User: The target is an MBL fold metallo-hydrolase from Hyphomicrobiales.

Target sequence: MKLTWFGNTTFRIHTGGQIVVVDAGAAPKRIDANELVSGADHVIGLNGNRKVTELPAWKPRPRQRLLDAGEQVRPVEVWSAAPDCLLIDADEDMPLLLIAGSVPQLGRWAEKTVIVIVGQTLAQRVERLVDIALPRLIALAGDDDELDRAFAKLQHKLDGASLIALEPGLAVEV

Starting nanobody, numbered sequentially: DVQLVESGGGLVQPGGSLRLSCAASESIAGIIALAWYRQGPGEQRELVAVILQNGMEVYADSVKGRFTISRDNAKNMVYLLMSNLRPEDTAVYYCNRQGHKPWGQGTQVTVSS

Predicted complex (target, then binder):
């Protein structure tokens, strides 16, 4: 998948052959709104009226695309799970959990998931997260002071977990 | 505190290749995220690639498929293999841990015809 954080809670996500833009209206003023949403298959709010799931019981849908000649790509699935918490699942990619609020309860699926923590108190929320799950990757989106504090605090504590910092406007392949 | 020293920069023609090296003063085996960054003229420093403790590689979209990051924990080395170089890759390249403020001198890469 490809992931770009634009600041605040604004993301552009390429997953399952589709483009999801989250919180386009929250983008910093310097971001061109037309470019941000250009080619997007889904433009959604972090909080919105959509299907809800209980994360501990959630399961990825059965995979269906890779070996079928001529099959079209199924739409990504998006759930609201808790306040300021968004789960995205697509064929042929890891699930993505976006956390802008408190770290929720998780299921075993979290071990195969990219989890993005955005905003404030990043170090505290990463500690909470690693206490309950060991994700495939933790990506942090916050200001420099929050990122510096998080890496300094966690440098020798993350056995088996992977942690990266995102940079505003920089697309990364995960 | 681990010190990281960059080397291997130089002048190269478009389409050429270079391998950058980053020598650590002590063990890198426990470092979560080792990264290459670059800073072009008049630009802010930006992430190029990250190699995680478990060997996972993360790339900036602009270099994906052209650059390869690697680490050798036994030699305390981080590498950046740059292929199919372009004039816009001209920059000072830095090796560092993510979330660490002290920067080395970097190594200059110049891509010019």
């Amino acid at each position: 998948m490809k992931l770009t954080w634009f600041g605040n809670t604004t993301f552009r996500i390429h997953t399952g052959g589709q483009i999801v833009v989250v919180d386009a209206g929250a983008a910093p003023k310097r971001i061109d709104a037309n470019e941000l949403v250009s080619g997007a298959d889904h433009v959604i709010g972090l909080n919105g009226n959509r299907k809800v799931t209980e994360l501990p019981a959630w399961k990825p849908r059965p995979r269906q695309r890779l070996l079928d000649a001529g099959e079209q790509v199924r739409p990504v699935e998006v759930w609201s799970a808790a306040p300021d918490c968004l789960l995205i699942d697509a064929d042929e990619d890891m699930p993505l959990l976006l956390i802008a609020g408190s770290v929720p309860q998780l299921g075993r699926w979290a071990e195969k998931t990219v989890i993005v923590i955005v905003g404030q108190t990043l170090a505290q929320r990463v500690e909470r997260l690693v206490d309950i799950a060991l994700p495939r990757l933790i990506a942090l989106a916050g200001d420099d002071d929050e990122l510096d504090r998080a890496f300094a605090k966690l440098q020798h504590k993350l056995d088996g977990a992977s942690l990266i910092a995102l940079e505003p406007g920089l697309a990364v392949e995960v | 505190d681990v010190q990281l020293v960059e080397s291997g920069g130089g002048l190269v023609q478009p389409g050429g290749s270079l391998r950058l090296s980053c020598a650590a003063s002590e063990s890198i085996a426990g470092i979560i995220a080792l990264a290459w960054y670059r800073q072009g003229p008049g630009e802010q420093r930006e992430l190029v690639a990250v190699i995680l403790q478990n060997g996972m590689e993360v790339y900036a979209d602009s270099v994906k498929g052209r650059f390869t990051i690697s680490r050798d924990n036994a030699k305390n080395m981080v590498y950046l293999l740059m292929s199919n170089l372009r004039p816009e890759d001209t920059a000072v390249y830095y090796c560092n841990r993510q979330g660490h403020k002290p920067w080395g001198q970097g190594t200059q890469v110049t891509v010019s015809s």

All structures and binding outcomes here are computed predictions, not measurements.

What is the net effect on binding of the nanobody mutation V50E?

Advisor: A large predicted loss. V50 in CDR2 grazes the target's I164, and with glutamate the complex cannot be modelled confidently. A charge is probably costly beside that hydrophobic side chain. The starting design remains the current lead.

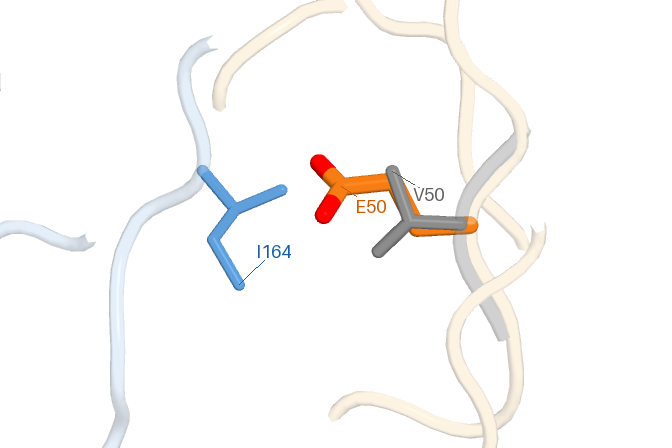
V50E overlaid on the earlier pose near target I164, with the old side chain gray, the new one orange and target residues blue. Each close-up shows one of several predicted models, with close polar atoms joined by dashes; some don't hold up in repeat predictions, and the text doesn't count them.

User: Predict the consequence of M56I for target engagement.

Advisor: Probably much weaker engagement. M56 in CDR2 rests against the target's L137, while the variant has no reliable pose. Isoleucine is also hydrophobic, but may lack methionine's reach and flexibility.

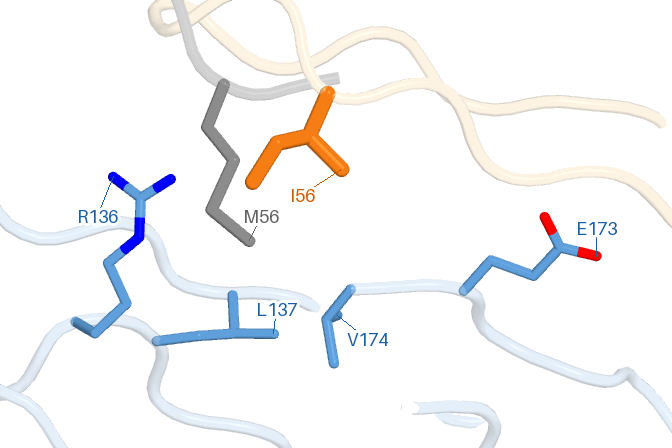
M56I with target R136, L137, E173 and V174.

User: Does binding survive M56W intact?

Advisor: No, it is predicted to weaken sharply. No trustworthy complex emerges, perhaps because tryptophan's rigid rings cannot settle against the target's L137 as methionine does.

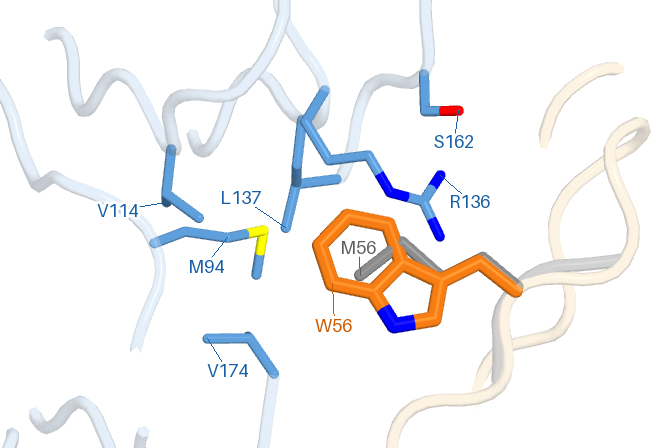
M56W overlaid on the earlier pose near target R136, L137, S162 and V174.

User: Would V50F/K101V bind any differently from the current lead?

Advisor: Yes, far more weakly in the prediction, with no dependable pose. V50F adds bulk beside the target's I164, while K101V removes a CDR3 salt bridge to the target's D148. This trial cannot separate their effects.

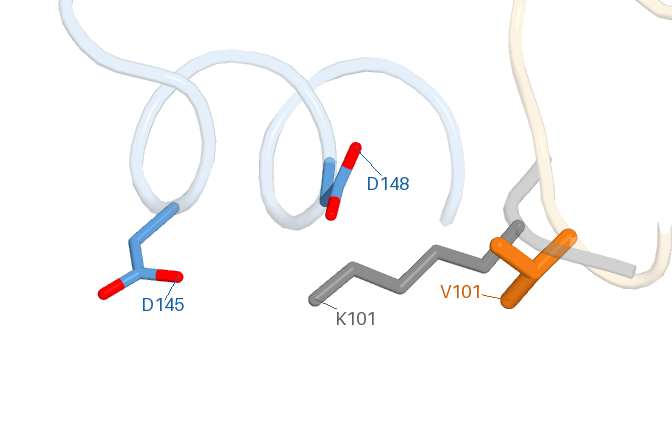
K101V overlaid on the earlier pose near target D145 and D148.

User: Should I prioritize I31Y when choosing which binders to make?

Advisor: No, predicted binding falls steeply. I31 in CDR1 only brushes the target's Q155, yet the tyrosine variant cannot be placed confidently. That slight contact does not explain the loss.

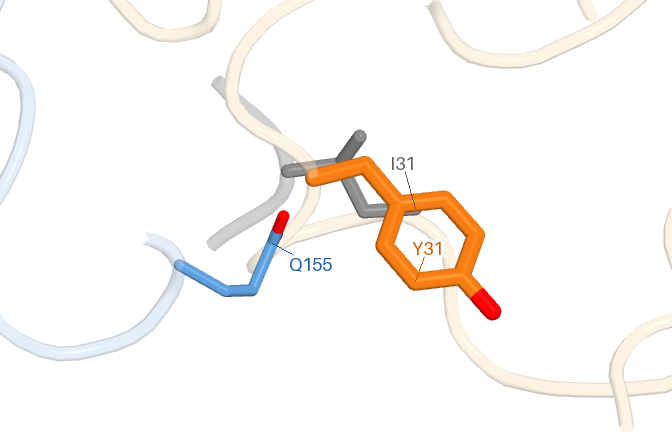
I31Y with target Q155.

User: Does M56F make this a better binder?

Advisor: No, a much worse one is predicted, with an uncertain pose. Phenylalanine fares like isoleucine and tryptophan, suggesting that hydrophobicity alone cannot replace methionine's fit against the target's L137.

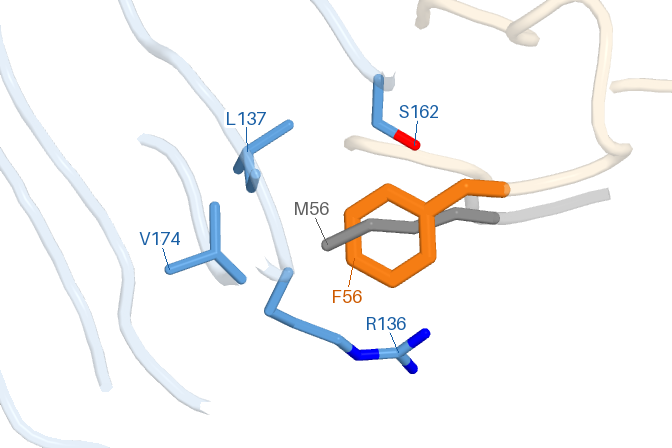
M56F with target R136, L137, S162 and V174.

User: What is the net effect of G30T/L52R?

Advisor: A large computed loss of binding, with no reliable complex. In the current lead, the backbone of G30 in CDR1 hydrogen-bonds to the target's Q155, and L52 in CDR2 lies against the target's S162 and I164. Threonine might strain the loop, or arginine might bring unwelcome bulk and charge, but neither is isolated.

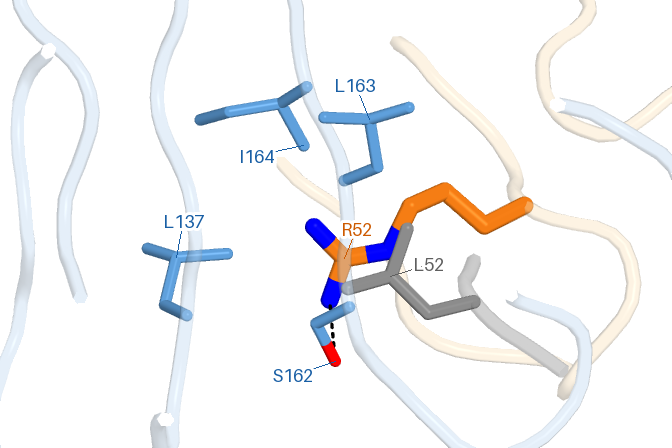
L52R with target L137, S162, L163 and I164.

User: What does G99A do to target engagement?

Advisor: Stronger engagement is predicted. G99 in CDR3 only skims the target's D148 and F151, whereas alanine nestles against L147 and F151 on a target helix. Its methyl group probably fills a small hydrophobic gap. G99A is carried forward in the current lead.

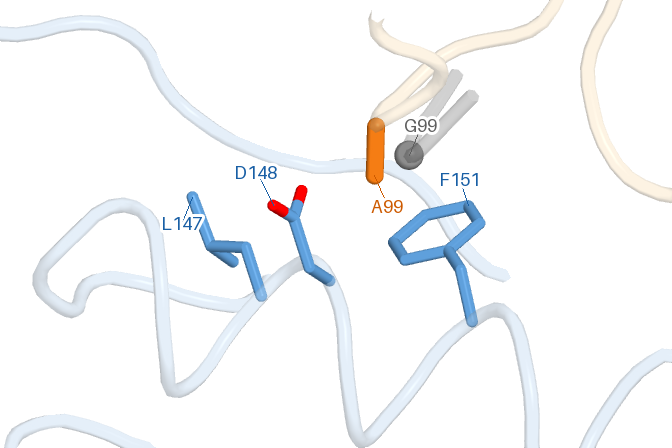
G99A with target L147, D148 and F151.

User: Does binding survive I31S intact?

Advisor: No, modelled binding weakens greatly. The light touch on the target's Q155 gives way to no consistent contact. Since tyrosine also fares badly, isoleucine may help shape CDR1, though the contacts do not establish this.

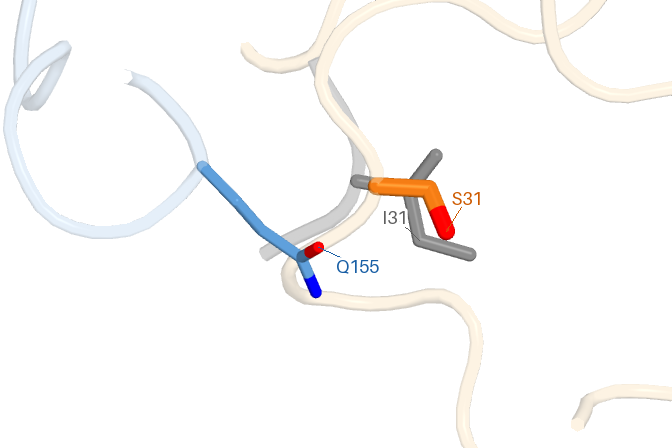
I31S with target Q155.

User: Would M56R bind any differently from the current lead?

Advisor: Yes, it is expected to bind far more weakly, and its placement is uncertain. Arginine is long and flexible, but its bulky charged tip probably suits neither the target's L137 nor the neighboring positive R136.

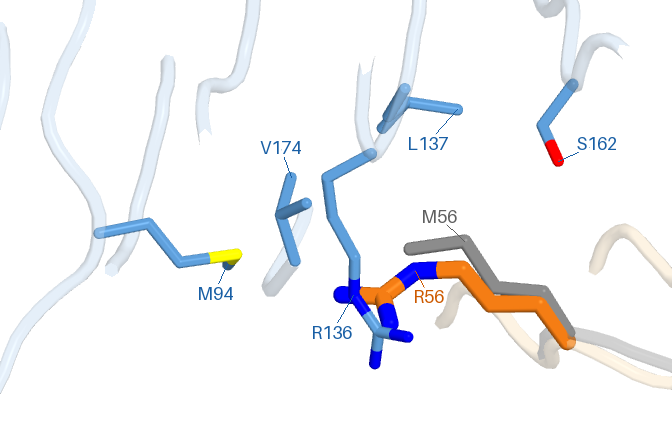
M56R overlaid on the earlier pose near target R136, L137, S162 and V174.

User: Should I prioritize R97G?

Advisor: No, computed binding drops sharply and no convincing pose remains. R97 in CDR3 hardly reaches the target's Q155, so direct contact explains little. Glycine may loosen the loop.

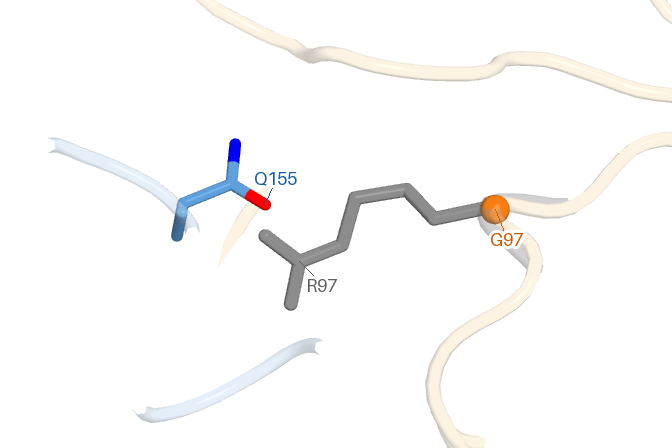
R97G with target Q155.

User: Does Q98V make this a better binder?

Advisor: No, a far worse one by prediction. Q98 in CDR3 sits against the target's F151 and A165 and hydrogen-bonds to the A165 backbone. Valine's side chain cannot make that bond, which may be why the variant has no dependable pose.

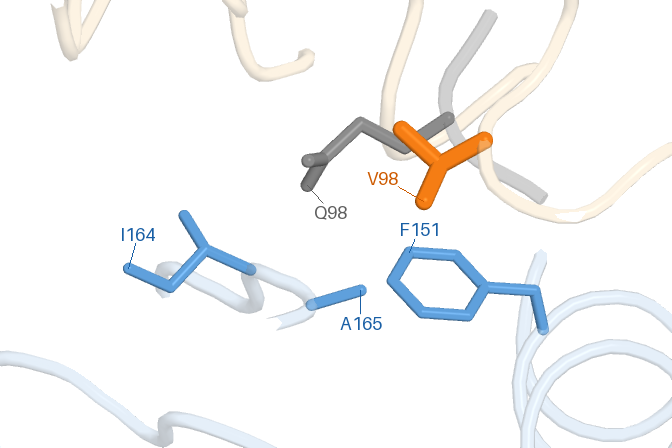
Q98V with target F151, I164 and A165.

User: What is the net effect of Q53M?

Advisor: Essentially none on predicted binding. Both side chains at this CDR2 position just graze the target's L158, so added hydrophobicity seems to offer little. The current lead keeps Q53.

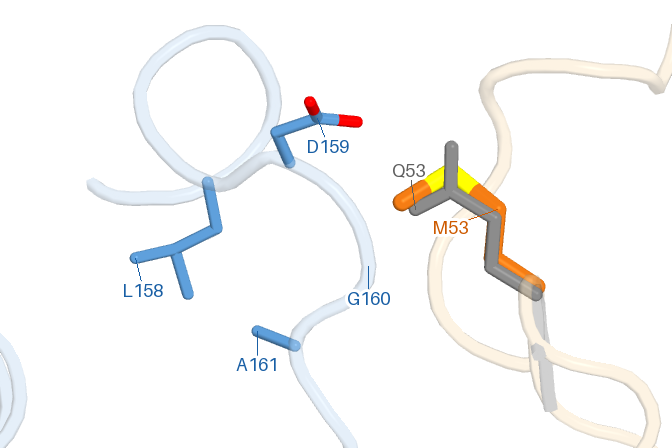
Q53M with target L158, D159, G160 and A161.

User: Predict the consequence of N54T for target engagement.

Advisor: Probably stronger engagement. Threonine keeps this CDR2 position's hydrogen bond to the target's S162 and also packs against that residue, plausibly helped by its methyl group. Elsewhere, the binder's framework Y37 gains a hydrogen bond to the target's E167, and the binder's V50 settles onto the target's I164. N54T joins G99A in the current lead.

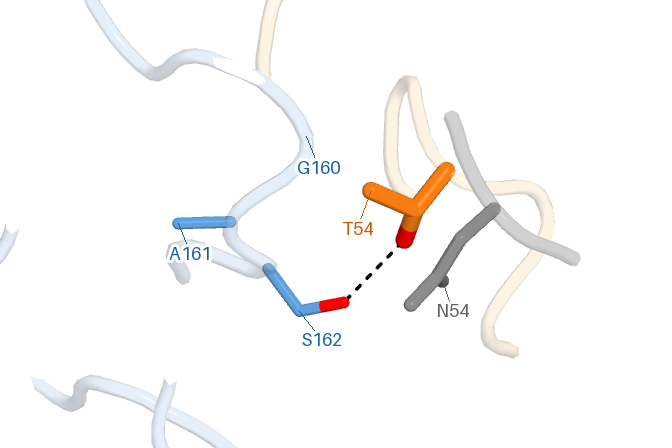
N54T with target G160, A161 and S162.

User: Does binding survive G30A/L52A intact?

Advisor: Yes, and it is predicted to improve. Binder position 30 only brushes the target's Q155 and H156, both before and after. L52 touches the target's S162, L163 and I164, while A52 keeps only S162. Meanwhile, the binder's M56 gains contact with the target's S162, and the binder's V58 with the target's V174.

A smaller residue at 52 may let CDR2 sit closer, but neither mutation can be credited alone. Both enter the current lead.

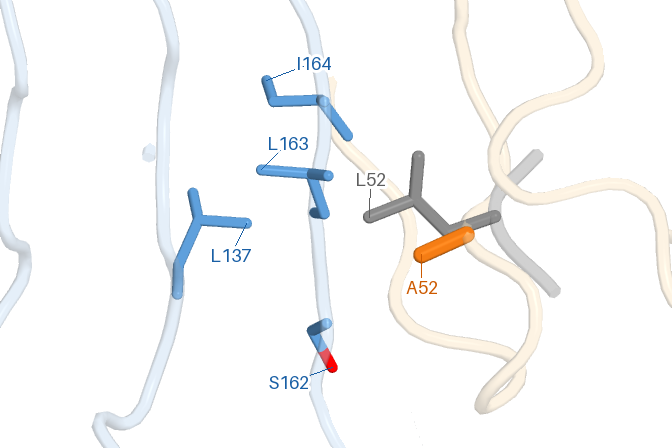
L52A with target L137, S162, L163 and I164.

User: Would I32V/T54R bind any differently from the current lead?

Advisor: Yes, much more weakly as modelled. In CDR1, V32 retains the target's F151, L158 and L163 but trades L154 for Q155. R54 touches only the target's G160, giving up threonine's packing against A161 and S162 and its hydrogen bond to S162.

In the binder's framework, Y37 gains packing with the target's E167, and E46 replaces L47 against the target's L170. The lost hydrogen bond and poorer hydrophobic fit could both contribute. Neither mutation is kept.

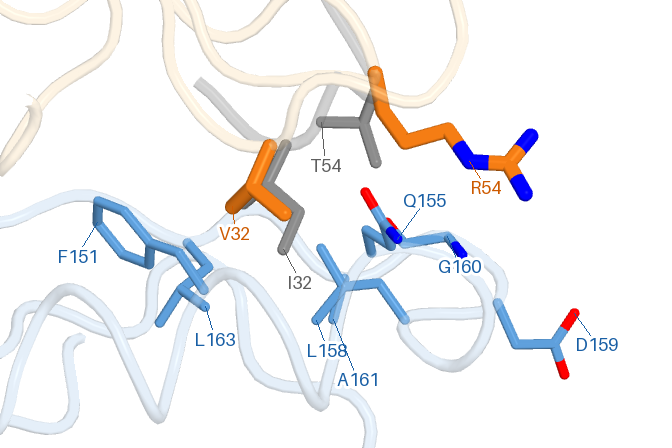
I32V/T54R with target F151, Q155, L158, G160, A161 and L163.

User: Which design is best overall?

Advisor: The G30A/L52A/N54T/G99A variant, which has a confidently modelled interface and is predicted to bind far better than the start.

Its sequence: DVQLVESGGGLVQPGGSLRLSCAASESIAAIIALAWYRQGPGEQRELVAVIAQTGMEVYADSVKGRFTISRDNAKNMVYLLMSNLRPEDTAVYYCNRQAHKPWGQGTQVTVSS

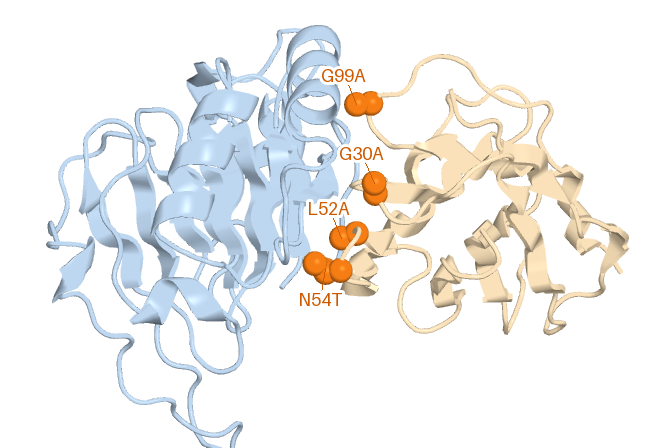
The whole final complex, with the target pale blue, the binder pale orange and the G30A/L52A/N54T/G99A side chains as orange spheres.

User: What does this target want from a binder?

Advisor: The predictions favor closely fitted hydrophobic groups around the target's F151, supplied by the binder's I32, A33 and A99, with glutamine at 98 to bond to the target's A165 backbone.

Along the target's G160 to I164, they favor compact CDR2 residues: valine at 50, hydrogen-bonding threonine at 54, and alanine at 52, at least alongside A30. Position 56 does best with flexible, uncharged methionine against the target's L137.

Other modelled contacts are never tested by mutation. The binder's V58 packs against the target's I164, V172 and V174, and the binder's Y59 and D61 form backbone hydrogen bonds with the target's E173 and A171, respectively. D61 also makes a salt bridge to the target's K2, while the binder's Y37 and L47 meet the target's E167.

The predictions disfavor glutamate at binder position 50, branched, aromatic or positive replacements at 56, and valine at 98. Arginine at 52 or 54 is suspect, though seen only in paired mutations. They also favor keeping the binder's I31 and R97, since a residue with little target contact is not necessarily free to change.